# Mutating an antibody Fv against a SPOR domain-containing protein

Our target is a SPOR domain-containing protein from Psychroflexus: MMLKKLFILSFLILFSTLSGWAQKLSAGELNTIDKLIAVKHDLESNNELKTTYKLQIFSGSLEEAEENQQKLESLQLELTSKIIYQTPNYKVWVGSFRNRIQADRAYQKIKSEYPNTLIIRPGK

Our starting Fv, with heavy (H:) and light (L:) chains each numbered sequentially: VH: EVKLVESGGGLVQPGGSLRLACATSGFTFSRFMMSWVRQPPGKALEWLGFILPEELDDTTEYSASVKGRFTISRDNSQSSLYLQMNTLRAEDSATYYCAREKSNLPENFAYWGQGTLVTVSA VL: DIVMTQSPSSLAVSAGEKVTMNCKSSQSLIDDDDGKIYLAWYQQKPGQSPKLLIYWASNRLSGVPDRFTGSGSGTDFALTISSVQAEDLAVYYCKQDLDLTTFGGGTKLEIK

Structure prediction before any mutation:
């Protein structure tokens, strides 16, 4: 919610300044410009990071999701997992991969135990 | 035996606030997804939102009709579910039910409380 | 949002008659991951909380009389009561759980 209001402020500030007479922005104005620029960069970076690849190894009941998560942990592959809910099912998502090749490599490690794994990119 | 009991209903003025509670027993409350459903007098059932089990950090989702005005929460140590209602309107007048959703979904909304009546009137 | 439409809004029949009521969804209720149909039927008798009758479109909850039959798939569903009894006086609701939860408007069944 707060992030949307910051876009409006950055637009107003970026258009207004020319450095004619050694014009000096107040400390508050410079602070605001710096904050708006940083928020804009963070929004752009966070959007790209949110579109990572994941392996969906299970969809079903909470109990079955927990069993599949425990099974994955027992393989000791240093892959993290998370149970999420998307109506009507609980799902197990594994890892967070920057590209498809990394996701494919991770799938190869678990393929024998989870042959029906889906490679997904949530938020795309 | 599974038991759900709603409380906290009553008469409230438009723009006011009210907090409903649902006391539960007979099951491991923290392991279950819970929902609130309302029914205006003589009208259809309307789902309001759910709250996920403790394992999923008590995450909530809401129907569009109440999002931003109503807040679902739970106290897992007291086996209790809550509905905080703010900015109440006349159309919020209804009997409010809590319902237990089952973790394996096929028996969703198999257990309901008896309901608590909310009347929003000047 | 998935819209649920029930018809008729009300009907009256004599005891022993067969009744069918309908429910339509604005999109398919078949889940792509598990292949199940996320449609349920509820009975609400006067002054009572709703009771689940049918889940996954056609599965009767334990204890529900076999005169109640759920049918349909995709977007078109029906609840049939093969021989209506006096205690079946109620409003019947369909409900989807594929994308959050939505109830239909209800069908009121009266016994002459």

Every structure and every change in binding here comes from prediction, not from measurement.

Trial 1. We begin with H:p.Phe50His and L:p.Asp99Asn, and predicted affinity holds steady. H:Phe50 packs against the target's Tyr85 (target residues carry no prefix), while histidine only grazes Tyr85 and Thr87. L:Asn99 skims Thr87 as the aspartate does, and L:Leu98 loses its packing on Pro88. These contacts seem to have some slack. We keep the starting design as the running best.

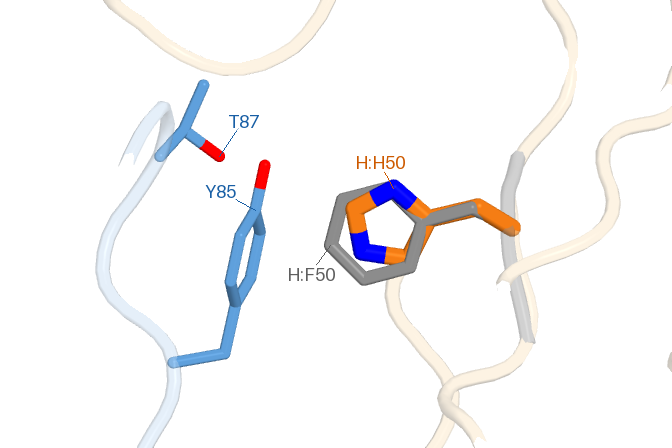
H:p.Phe50His beside Tyr85 and Thr87, with the old side chain gray, the new one orange and target residues blue. In every panel, a dashed line is a polar contact in that particular model; a bond that most other predictions lack is treated as absent in the text.

Trial 2. H:p.Arg31Gln brings a large predicted loss. H:Arg31, in CDR-H1, forms a salt bridge with Glu66 on a target helix. The variant cannot be placed reliably, so we cannot read its contacts, but neutral glutamine cannot make that bridge, and the positive charge probably matters. We keep the arginine.

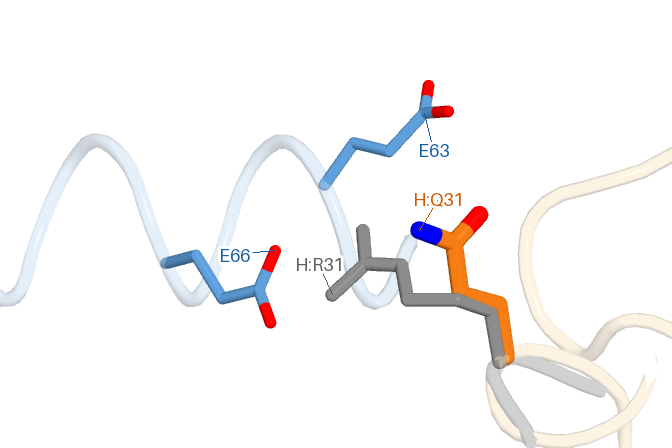
H:p.Arg31Gln near Glu63 and Glu66, with the variant laid onto the earlier design's pose.

Trial 3. With H:p.Leu56Tyr, predicted affinity decreases sharply. H:Leu56, in CDR-H2, nestles against Ile83, Ile84, Tyr85 and Tyr90, a largely hydrophobic patch on the target's strands. The tyrosine variant has no trustworthy binding geometry. Its long, rigid ring plausibly fits badly where leucine sits, and we set it aside.

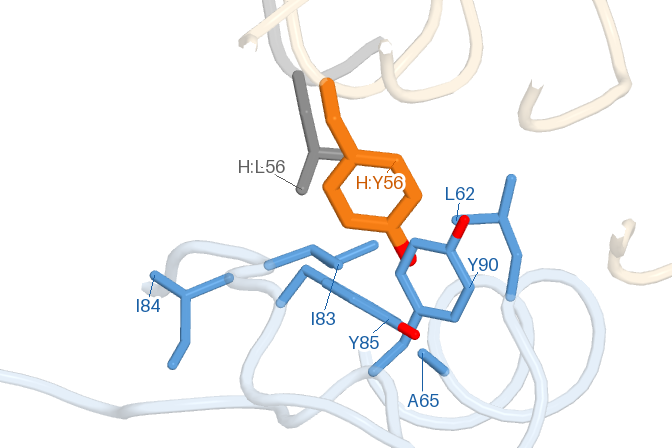
H:p.Leu56Tyr laid onto the earlier design's pose, among Leu62, Ala65, Ile83, Ile84, Tyr85 and Tyr90.

Trial 4. Next come H:p.Glu55Arg and H:p.Leu105Asn, and predicted affinity increases. H:Glu55 puts a negative charge close to Glu66. Arginine replaces that repulsion with a salt bridge and also hydrogen-bonds to Gln69. Position 105 makes no stable contact with either side chain. Elsewhere, H:Asn104 gains a hydrogen bond to the Gly60 backbone and L:Leu98 slips off Pro88. Charge reversal is the likely explanation, though it is not tested alone. Both mutations enter the running best.

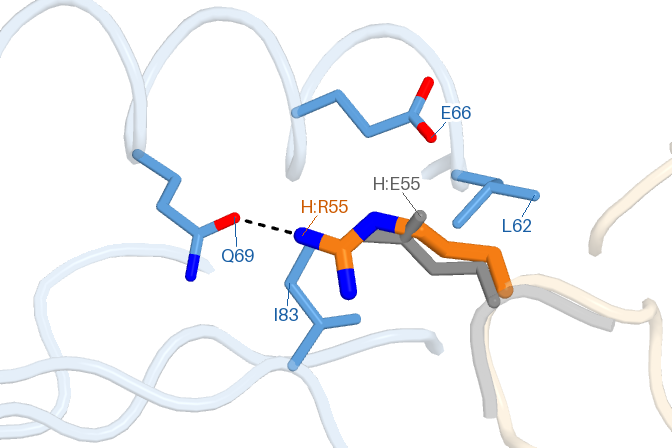
H:p.Glu55Arg with Leu62, Glu66, Gln69 and Ile83.

Trial 5. L:p.Asp33Glu leaves predicted affinity essentially unchanged. In CDR-L1, either acid forms a salt bridge with Lys91 and a hydrogen bond to Ser59. The longer glutamate also reaches Gln56, but it gives up packing on Ser59, and H:Asn104 loses its bond to Gly60. The trade looks even, and the running best stands.

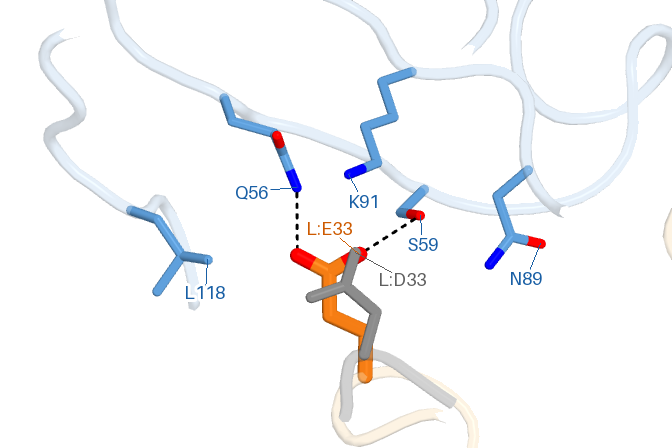
L:p.Asp33Glu with Gln56, Ser59, Asn89, Lys91 and Leu118.

Trial 6. Combining H:p.Leu52Asp, H:p.Leu56Ile and L:p.Leu100His produces a large predicted loss. In the running best, H:Leu52 lies against Tyr85, H:Leu56 covers the hydrophobic patch, and L:Leu100 merely brushes Thr87. The variant's placement is too uncertain to give new contacts. A charge against an aromatic ring could be costly, as could isoleucine's different branching, but we cannot separate these effects. All three are dropped.

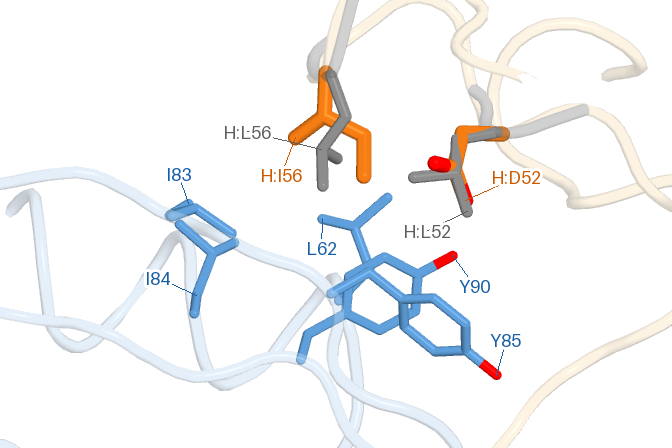
H:p.Leu56Ile and H:p.Leu52Asp with Leu62, Ile83, Ile84, Tyr85 and Tyr90.

Trial 7. For H:p.Leu56Phe, H:p.Ser103Met and L:p.Asp97His together, predicted affinity decreases. H:Phe56 stays on the patch but exchanges Tyr85 for Leu62. H:Met103 loses serine's faint touch on Tyr90, and position 97 remains at the fringe of Thr87 and Pro88. L:Tyr38 gains a hydrogen bond to Asn89 and L:Leu98 regains Pro88. However, H:Pro53 loses Leu62, and the hydrogen bonds from H:Arg55 to Gln69 and L:Asp33 to Ser59 disappear. The ring may be crowding its CDR-H2 neighbours. Nothing is carried forward.

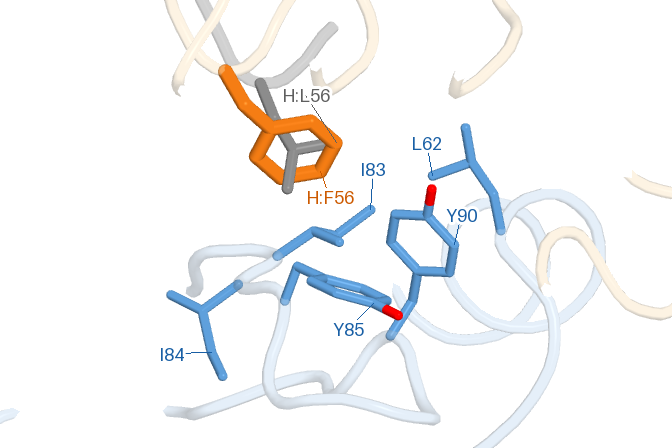
H:p.Leu56Phe with Leu62, Ile83, Ile84, Tyr85 and Tyr90.

Trial 8. H:p.Phe50Tyr, H:p.Leu56Gln and L:p.Leu100Ile give a predicted loss. H:Tyr50 preserves the packing on Tyr85, while L:Ile100 loses a marginal contact with Thr87. H:Gln56 hydrogen-bonds to the Ile83 backbone, but of leucine's packing it retains only Tyr90. L:Asp33 also stops packing on Ser59. A polar bond may be a poor exchange for hydrophobic coverage, although position 56 is not isolated here. We stay with the running best.

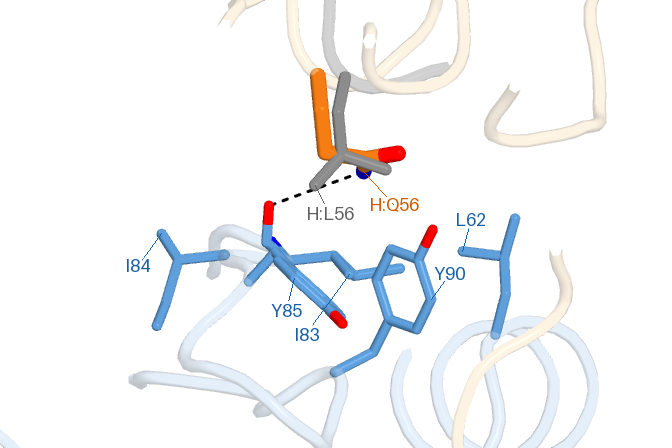
H:p.Leu56Gln with Leu62, Ile83, Ile84, Tyr85 and Tyr90.

Trial 9. Now we take H:p.Asn105Leu, L:p.Asp33Glu and L:p.Asp97His, and the result is a predicted gain. The restored H:Leu105 grazes Ser61, L:Glu33 again adds Gln56 while holding Ser59 and Lys91, and L:His97 stays peripheral. CDR-H3 rearranges its contacts: H:Ser103 packs on Tyr90, and H:Asn104 leaves Gly60 to pack on Pro88 and form a backbone hydrogen bond with it. L:Asp31 lets go of Pro88 and Asn89. Since L:p.Asp33Glu alone is neutral, the gain may come from the other mutations or from the combination. This becomes the running best.

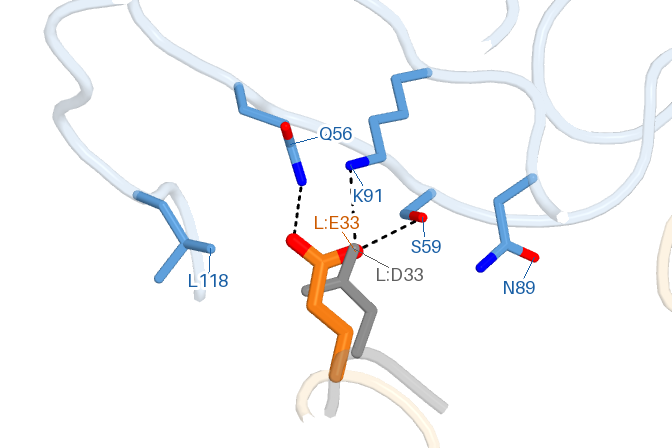
L:p.Asp33Glu with Gln56, Ser59, Asn89, Lys91 and Leu118.

Trial 10. With H:p.Glu107Gly, L:p.Ile37Asn and L:p.His97Gln, we see no appreciable change in predicted affinity. Positions 107 and 37 have no lasting target contact before or after, and L:Gln97 skims Thr87 and Pro88 as histidine does. H:Glu101 gains a hydrogen bond to Tyr90, and H:Pro106 packs on Ser61 and Tyr90. Meanwhile, H:Ser103 loses its Tyr90 packing, H:Asn104 its backbone bond to Pro88, and H:Arg31 a salt bridge with Glu63. These shifts apparently cancel, so the running best remains.

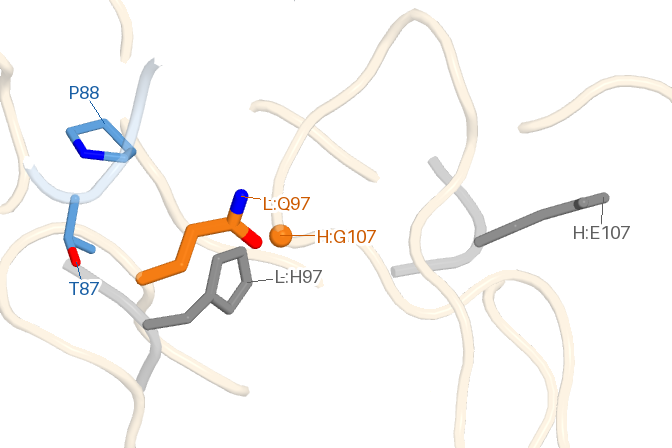
L:p.His97Gln and H:p.Glu107Gly with Thr87 and Pro88.

Trial 11. Predicted affinity increases with H:p.Glu107Gln. Where glutamate has no steady partner, glutamine packs on Tyr85 and hydrogen-bonds to Tyr85 and Thr87. H:Asn104 trades its Pro88 backbone bond for packing on Ser61 and hydrogen bonds to Ser61 and Glu63. The H:Ser103 packing on Tyr90 and the H:Arg31 bridge to Glu63 are lost. This single mutation earns the credit. Glycine also removes the charge, without a gain in the previous combination, so the amide's own contacts probably count. We adopt it into the running best.

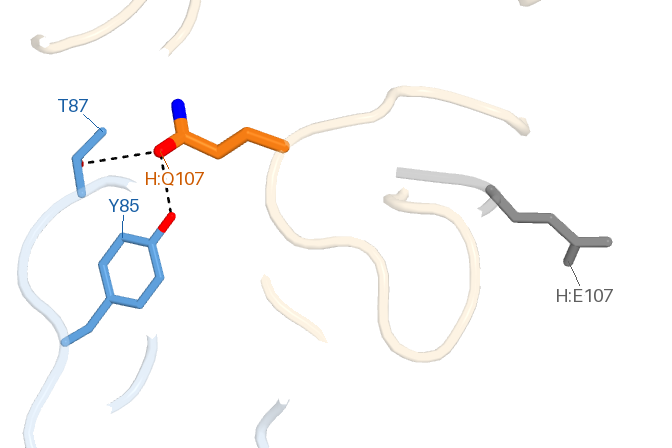
H:p.Glu107Gln with Tyr85 and Thr87, the old binder laid onto the new pose.

Trial 12. H:p.Glu101Met with L:p.Leu98Asp causes a large predicted loss. H:Met101 lacks glutamate's light contact with Tyr90. L:Leu98 packs on Pro88, whereas aspartate hardly reaches Pro88 or Thr87, and H:Asn104 loses its hold on Ser61 and Glu63. The Pro88 packing disappears harmlessly in earlier trials, so its loss is unlikely to be the whole story. A charge beside proline or a disturbed CDR-H3 could contribute. We keep neither mutation.

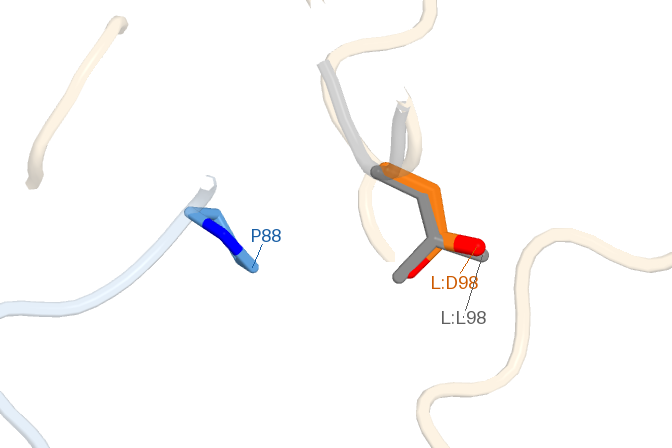
L:p.Leu98Asp beside Pro88.

Trial 13. When we pair H:p.Pro53Tyr with H:p.Gln107Leu, predicted affinity decreases steeply. Proline packs against Leu62 and Tyr90, but tyrosine only brushes Leu62. H:Leu107 still packs on Tyr85, yet its side chain cannot hydrogen-bond. H:Arg31 loses its Glu66 bridge, H:Arg55 its packing on Ile83, and H:Leu56 its packing on Ile84. New contacts from H:Asp57 to Lys82, L:Asp31 to Pro88 and L:Glu33 to Ser59 do not compensate. Either mutation could be responsible, and both are discarded.

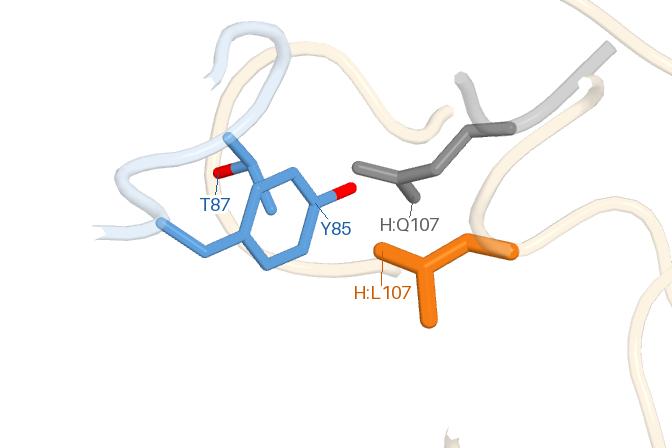
H:p.Gln107Leu with Tyr85 and Thr87.

Trial 14. A large predicted loss follows from H:p.Arg31Gly, H:p.Arg55Pro and H:p.Leu56Val. Removing the arginines removes the salt bridges to Glu66, along with H:Arg55's Gln69 hydrogen bond and its packing on Glu66 and Ile83. Glycine just grazes Leu62, and proline Leu62 and Glu66. The shorter H:Val56 no longer packs on Tyr85. We cannot apportion the loss, but it agrees with the earlier single mutations at 31 and 56. The running best is unchanged.

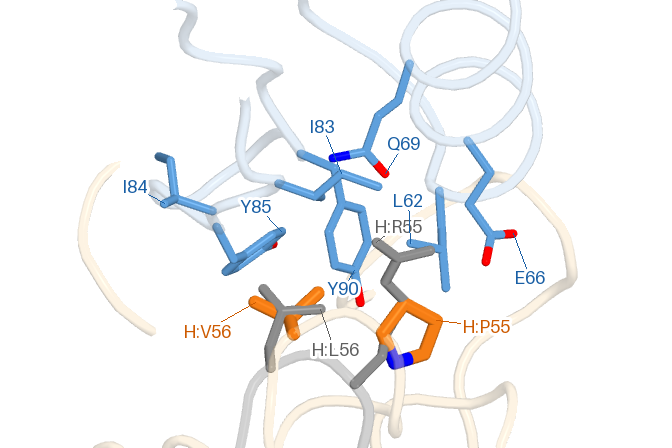
H:p.Leu56Val and H:p.Arg55Pro with Leu62, Glu66, Gln69, Ile83, Ile84, Tyr85 and Tyr90.

Trial 15. H:p.Asn104Asp, L:p.Asp99Thr and L:p.Leu100Arg leave predicted affinity about level. H:Asp104 gives up asparagine's hydrogen bonds to Ser61 and Glu63, retaining only a faint touch on Ser61. L:Thr99 still skims Thr87, L:Arg100 has no stable contact, and L:Leu98 comes off Pro88. The contacts do not explain why this costs so little. We leave these mutations behind.

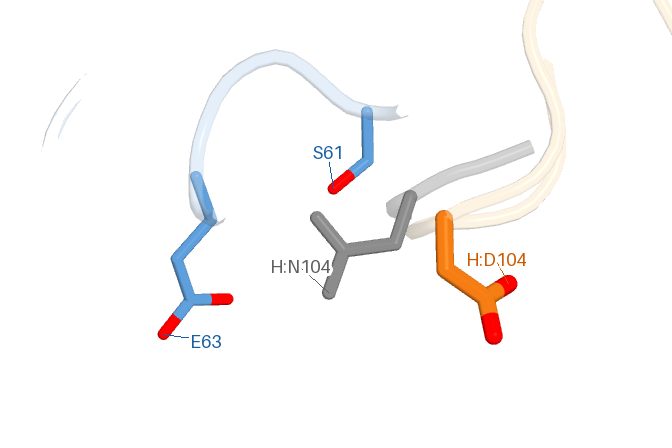
H:p.Asn104Asp with Ser61 and Glu63.

The overall best is the design from trial 11, carrying H:p.Glu55Arg, H:p.Glu107Gln, L:p.Asp33Glu and L:p.Asp97His. Its interface is modelled with confidence, and it shows a large predicted gain over the start.

Here is its sequence: VH: EVKLVESGGGLVQPGGSLRLACATSGFTFSRFMMSWVRQPPGKALEWLGFILPERLDDTTEYSASVKGRFTISRDNSQSSLYLQMNTLRAEDSATYYCAREKSNLPQNFAYWGQGTLVTVSA VL: DIVMTQSPSSLAVSAGEKVTMNCKSSQSLIDDEDGKIYLAWYQQKPGQSPKLLIYWASNRLSGVPDRFTGSGSGTDFALTISSVQAEDLAVYYCKQHLDLTTFGGGTKLEIK

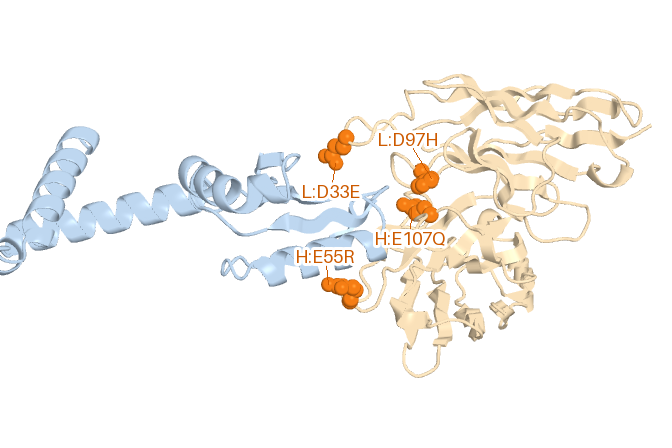
The whole final complex, with the target pale blue, the binder pale orange and side chains that differ from the start shown as orange spheres.

So what does this target want? The predictions favor positive charge facing Glu66, supplied by H:Arg31 and H:Arg55. They favor leucine at H:56 against Ile83, Ile84, Tyr85 and Tyr90, where every variant carrying a substitute fares worse. Around it, H:Met33, H:Phe50 and H:Leu52 give Tyr85 nonpolar company, and compact H:Pro53 meets Leu62 and Tyr90. At H:107 they favor a neutral amide that hydrogen-bonds to Tyr85 and Thr87. On the light chain, an acid at L:33 pairs with Lys91, L:Asp34 and L:Tyr38 hydrogen-bond to Asn89, and L:Tyr38 and L:Leu98 cover Pro88. Positions H:50, H:104 and L:99 appear more forgiving.

The predictions argue against an acid near Glu66, removal of H:Arg31, and aromatic bulk at H:56. More tentatively, because these occur only in combinations, they disfavor polar or β-branched residues at H:56, acids at H:52 and L:98, methionine at H:101, tyrosine at H:53 and leucine at H:107.